The target was a DUF4174 domain-containing protein from Rhodobacterales.

Target sequence: MADTDNLNDFLWQSRPVVVFADSENDPRFEQQMALLEAQADALAERDIVVLTDTDASLKSPLRNTLRPRGFMIALIGKDGGVKLRKASPWDVRELTRVVDKMPMRQREVRDRREVDAAQE

Starting minibinder: MTEYELKVWKELYEIYQEIVAKGGIDLEELAKKLKGYPEDLVKDFLKEVFELSVDFISPEQREEAKRAVKEVLRLYRELRQ

All structures and binding outcomes below came from computed models of the complex, and none was measured.

## Variant 1: V54->P

Binder loop residue V54, which had no steady contact with the target, was replaced with proline. The predicted verdict was neutral for binding, and the starting design remained the parent.

P54 only grazed target K83. Binder L41 and D55 gained packing against target R107 and L84, respectively, perhaps offset by binder E48 approaching the similarly charged target D79.

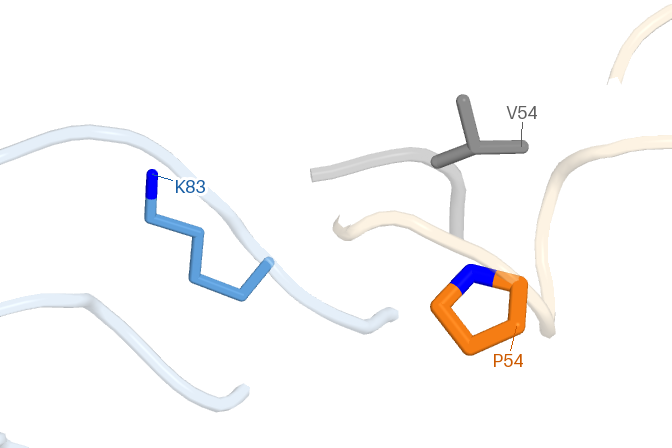
V54->P near target K83, with the old binder overlaid on the new pose (old side chain gray, new orange, target residues blue). The close-ups each come from a single predicted structure, whose polar contacts are dashed; the text follows the consensus of the predictions, so the two can differ.

## Variant 2: Y13->T

Binder Y13, in helix 1, lay against target W12 and D79 and hydrogen-bonded to the D79 backbone. For the Y13->T variant, predicted binding improved, and it became the parent.

T13 kept only the W12 contact, but binder W9 now reached target W12 and P103, and binder L41 met target R107. The smaller side chain may have let its neighbors settle closer.

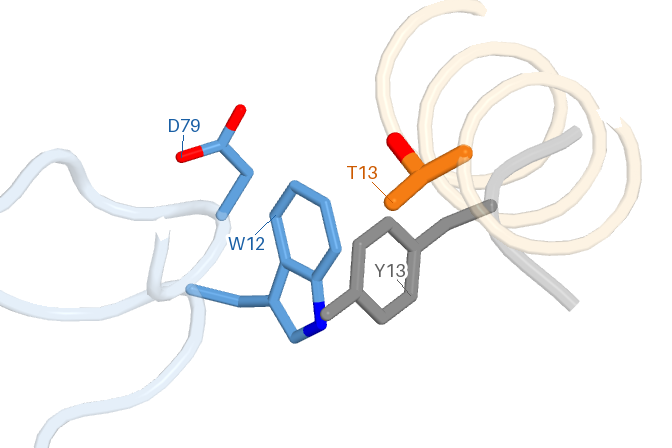
Y13->T beside target W12 and D79.

## Variant 3: E48->V

Binder E48, in helix 3, rested on target P103 and hydrogen-bonded to the backbone of target M104. The E48->V variant was predicted to associate far less readily than the parent and was dropped.

The binder could not be placed reliably, leaving its contacts unknown. Valine's short, nonpolar side chain cannot accept a hydrogen bond, which probably cost an anchor.

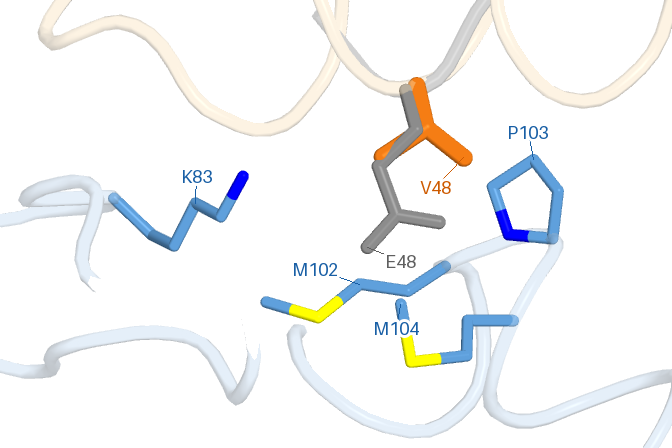
E48->V overlaid on the parent's pose, with target K83, M102, P103 and M104.

## Variant 4: E5->Q

Binder E5, in helix 1, formed salt bridges with target R107 and R110 while lying near the acidic target D111. The computed verdict on E5->Q was destabilizing for binding, so E5 stayed.

Q5 made only glancing contact with R107 and D111. Attraction to the arginines apparently outweighed any repulsion from the aspartate.

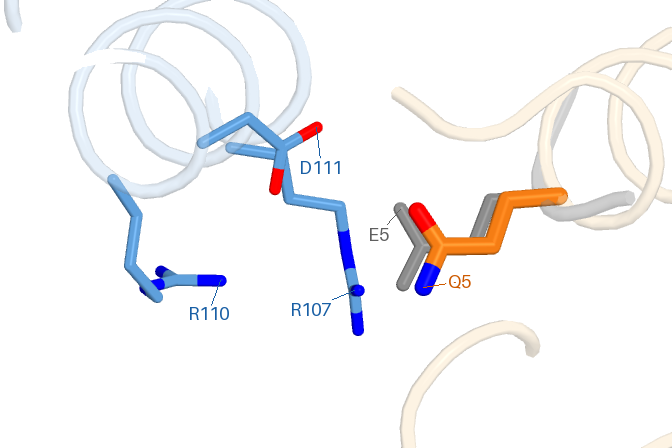
E5->Q with target R107, R110 and D111.

## Variant 5: E48->Q

Binder E48, which contacted target P103 and the M104 backbone, was replaced with its amide counterpart. For the E48->Q variant, modelled binding deteriorated, and the parent was kept.

Q48 preserved both the packing and the hydrogen bond, so those contacts did not explain the loss. The negative charge may have mattered, since a carboxylate generally accepts hydrogen bonds more strongly than an amide.

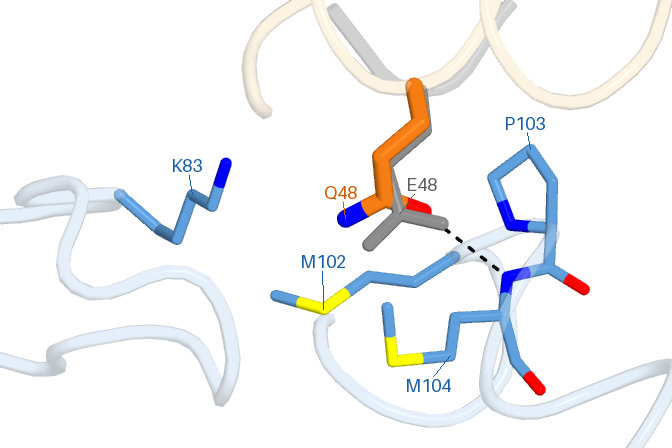
E48->Q with target K83, M102, P103 and M104.

## Variant 6: W9->R

Binder W9, in helix 1, nestled against target W12, P103 and M104. The W9->R variant was expected to associate less readily than the parent and was set aside.

R9 retained W12 but brought a positive charge near target R107, and the binder shifted. Binder T13, F45 and E48 made new contacts with target W12, while binder M1 and T2 lost their backbone hydrogen bonds to target D111, and M1 left target M104. Lost aromatic packing and charge repulsion probably both contributed.

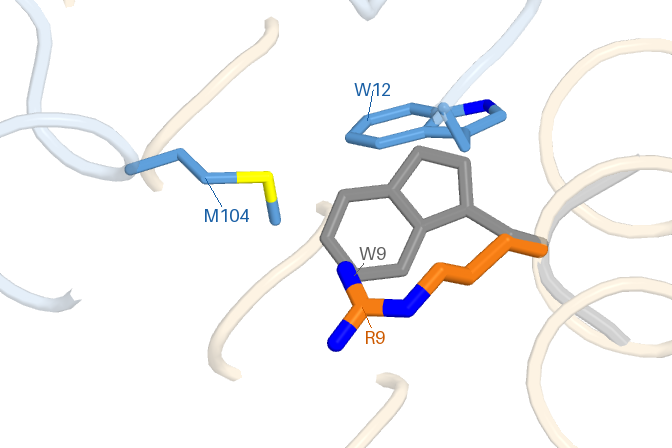
W9->R with target W12 and M104, the old binder overlaid on the new pose.

## Variant 7: F56->M

Binder loop residue F56 leaned on target L84. The predicted verdict on F56->M was neutral for binding, and the parent stood.

M56 had no consistent target contact, suggesting that the ring's contact with L84 had contributed little.

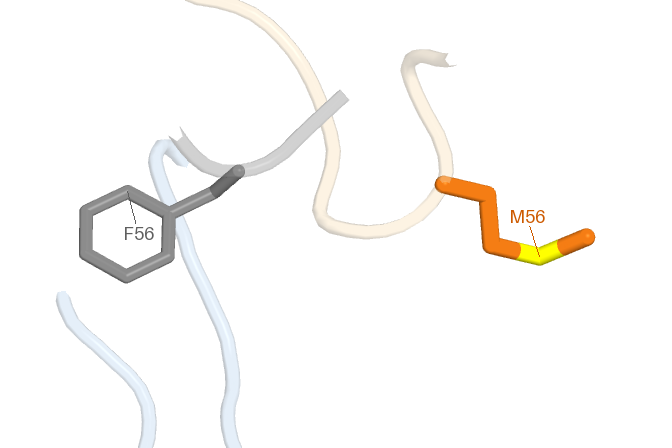
F56->M with the old binder overlaid on the new pose and no target residue near enough to draw.

## Variant 8: D44->W

Binder D44, in helix 3, touched target P103 and formed a salt bridge with target R107. For the D44->W variant, predicted binding deteriorated sharply, and D44 was retained.

No dependable arrangement of the complex emerged. Tryptophan removed the charge that paired with R107 and may also have been too bulky for the site.

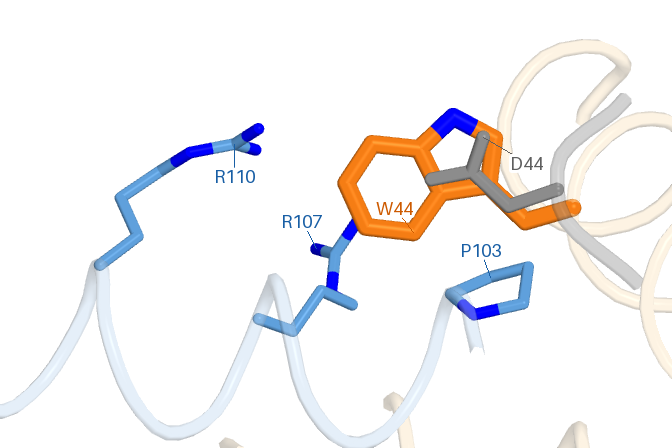
D44->W with target P103, R107 and R110.

## Variant 9: E48->N

Asparagine replaced binder E48, the partner of target P103 and the M104 backbone. This variant was predicted to associate much less readily than the parent and was discarded.

N48 hydrogen-bonded to target D79 and K83 instead. One carbon shorter than glutamate or glutamine, it probably could not reach M104, and the new bonds did not appear to compensate.

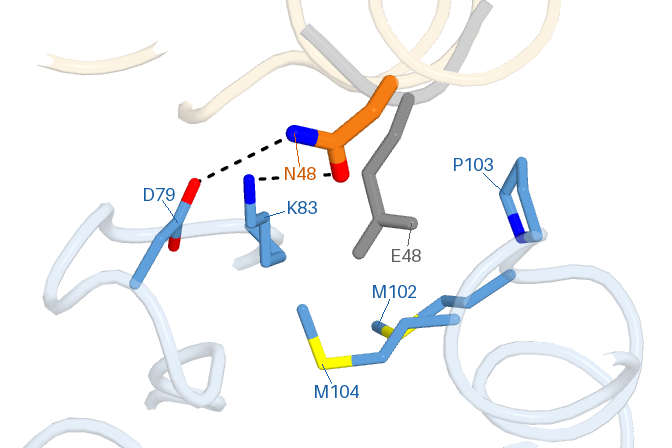
E48->N with target D79, K83, M102, P103 and M104.

## Variant 10: E48->M

Binder E48, with its packing on target P103 and hydrogen bond to target M104, was replaced with methionine. The computed verdict was strongly destabilizing for binding, and the parent was unchanged.

M48 lay against target D79 instead, and binder L41 lost contact with target R107. Length without a good hydrogen-bond acceptor seemed insufficient.

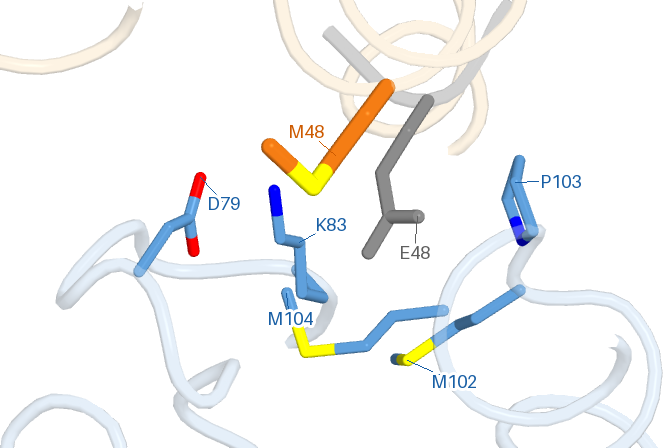
E48->M with target D79, K83, M102, P103 and M104.

## Variant 11: K10->E

Binder K10, in helix 1, lay along target W12. For the K10->E variant, modelled binding deteriorated greatly, so K10 stayed.

E10 still touched W12, although binder W9 lost target P103. These contacts hardly explained so large a loss. Possibly the electron-rich indole of W12 favored a positive neighbor over a negative one.

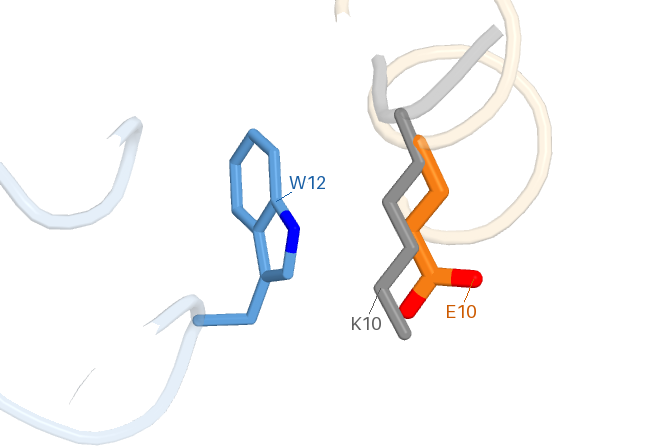
K10->E beside target W12.

## Variant 12: M1->Q

The binder's N-terminal M1 rested against target M104, and its backbone hydrogen-bonded to target D111. The M1->Q variant was expected to associate far less readily than the parent and was not kept.

Q1 merely brushed target R110, D111 and E114. Binder T2 traded its backbone hydrogen bond to D111 for a side-chain one, and binder W9 lost target P103. Hydrophobic contact between the methionines had probably held this end in place.

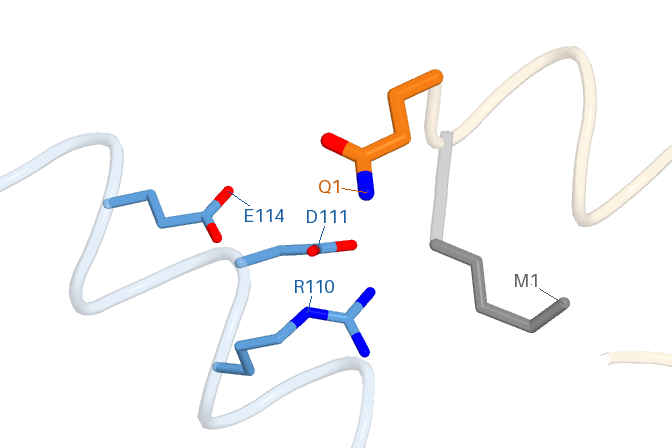
M1->Q with target R110, D111 and E114, the old binder overlaid on the new pose.

## Variant 13: E48->H

Histidine replaced binder E48 where it met target P103 and the M104 backbone. The predicted verdict was strongly destabilizing for binding, and glutamate stayed.

H48 hydrogen-bonded to target K83 and packed against K83, M102 and P103, but lacked the M104 bond. Binder E5, W9 and D40 also lost interactions with target R110, W12 and R107, respectively. The ring apparently could not reproduce glutamate's geometry and unsettled the wider interface.

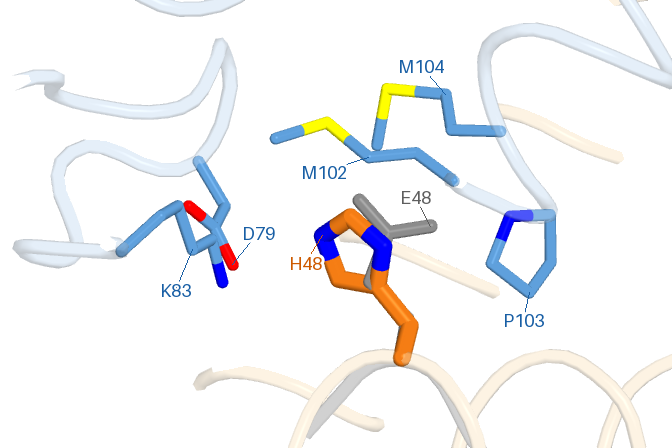
E48->H with target D79, K83, M102, P103 and M104.

## Variant 14: V49->L

Binder V49, in helix 3, only skimmed target D79. For the V49->L variant, predicted binding persisted essentially unchanged, and the parent was retained.

L49 made no steady target contact, though binder E48 gained packing against target M104. Position 49 seemed peripheral.

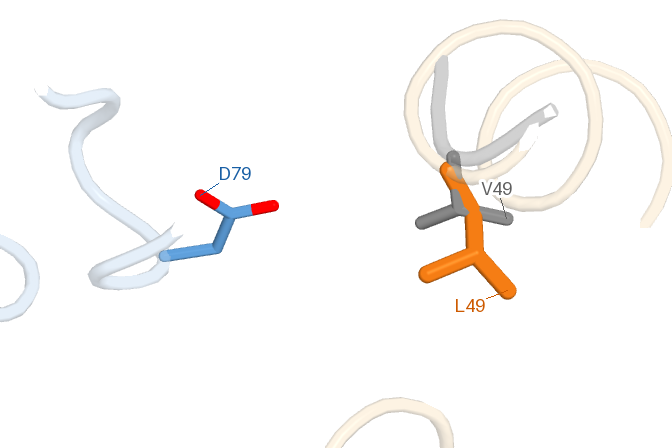
V49->L near target D79.

## Variant 15: F56->D

Aspartate replaced binder F56, the loop residue resting on target L84. This variant was predicted to associate about as readily as the parent and was not carried forward.

D56 made only faint contact with target R85. As with methionine, the ring appeared dispensable.

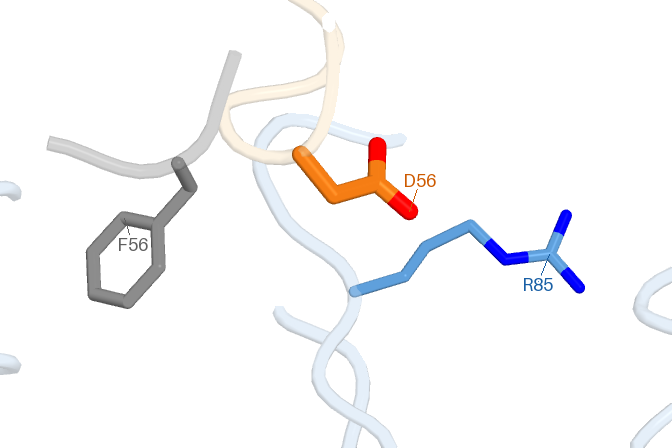
F56->D near target R85, the old binder overlaid on the new pose.

## Variant 16: L52->F

In the parent, binder loop residue L52 only grazed target K83. The computed verdict on L52->F was stabilizing for binding, and the variant became the parent.

F52 lay across target K101, M102 and P103. Binder V54 gained a backbone-to-backbone hydrogen bond with target V82 and packed against V82 and L84. The larger ring probably covered a surface that leucine had left open, helping to seat the loop.

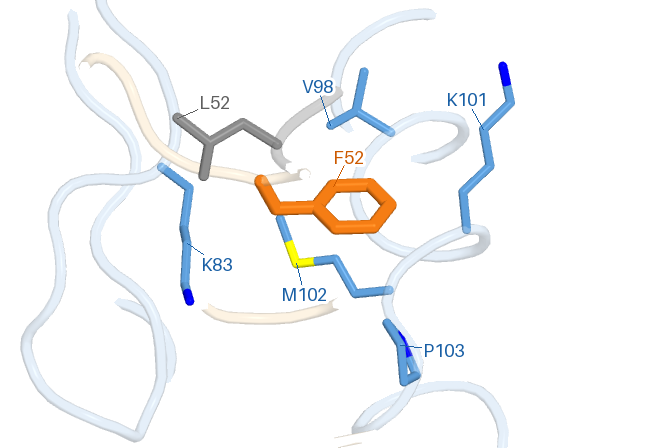
L52->F with target K83, V98, K101, M102 and P103.

## Final design

The best design carried Y13->T/L52->F. It was predicted to bind far better than the start, with a confidently modelled interface.

Final sequence: MTEYELKVWKELTEIYQEIVAKGGIDLEELAKKLKGYPEDLVKDFLKEVFEFSVDFISPEQREEAKRAVKEVLRLYRELRQ

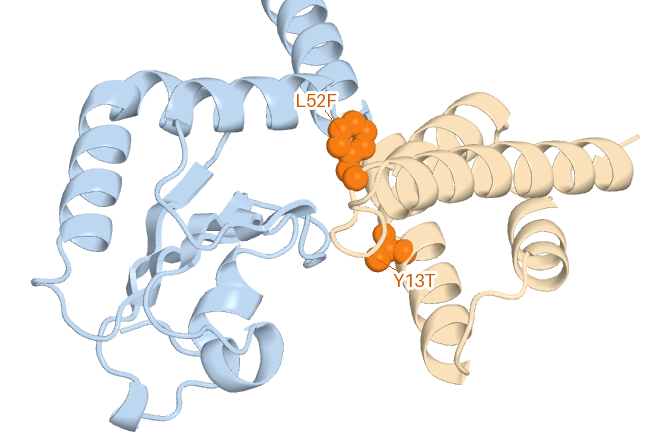
The final complex, with the target pale blue, the binder pale orange and the Y13->T/L52->F side chains as orange spheres.

## What the target wanted

The predictions favored glutamate at binder position 48, against target P103 and the M104 backbone and, in the final model, paired with target K83. They also favored acids at binder positions 5 and 44, facing target R107. Binder M1 and W9 supplied hydrophobic packing around target M104, while lysine at binder position 10 and the small threonine at 13 suited target W12. An aromatic ring at binder position 52 suited target K101 to P103.

Binder positions 49, 54 and 56 tolerated the replacements tried. The predictions argued against removing the interface acids, even replacing E48 with glutamine, and against a polar residue at binder position 1, arginine at 9 or charge reversal at 10.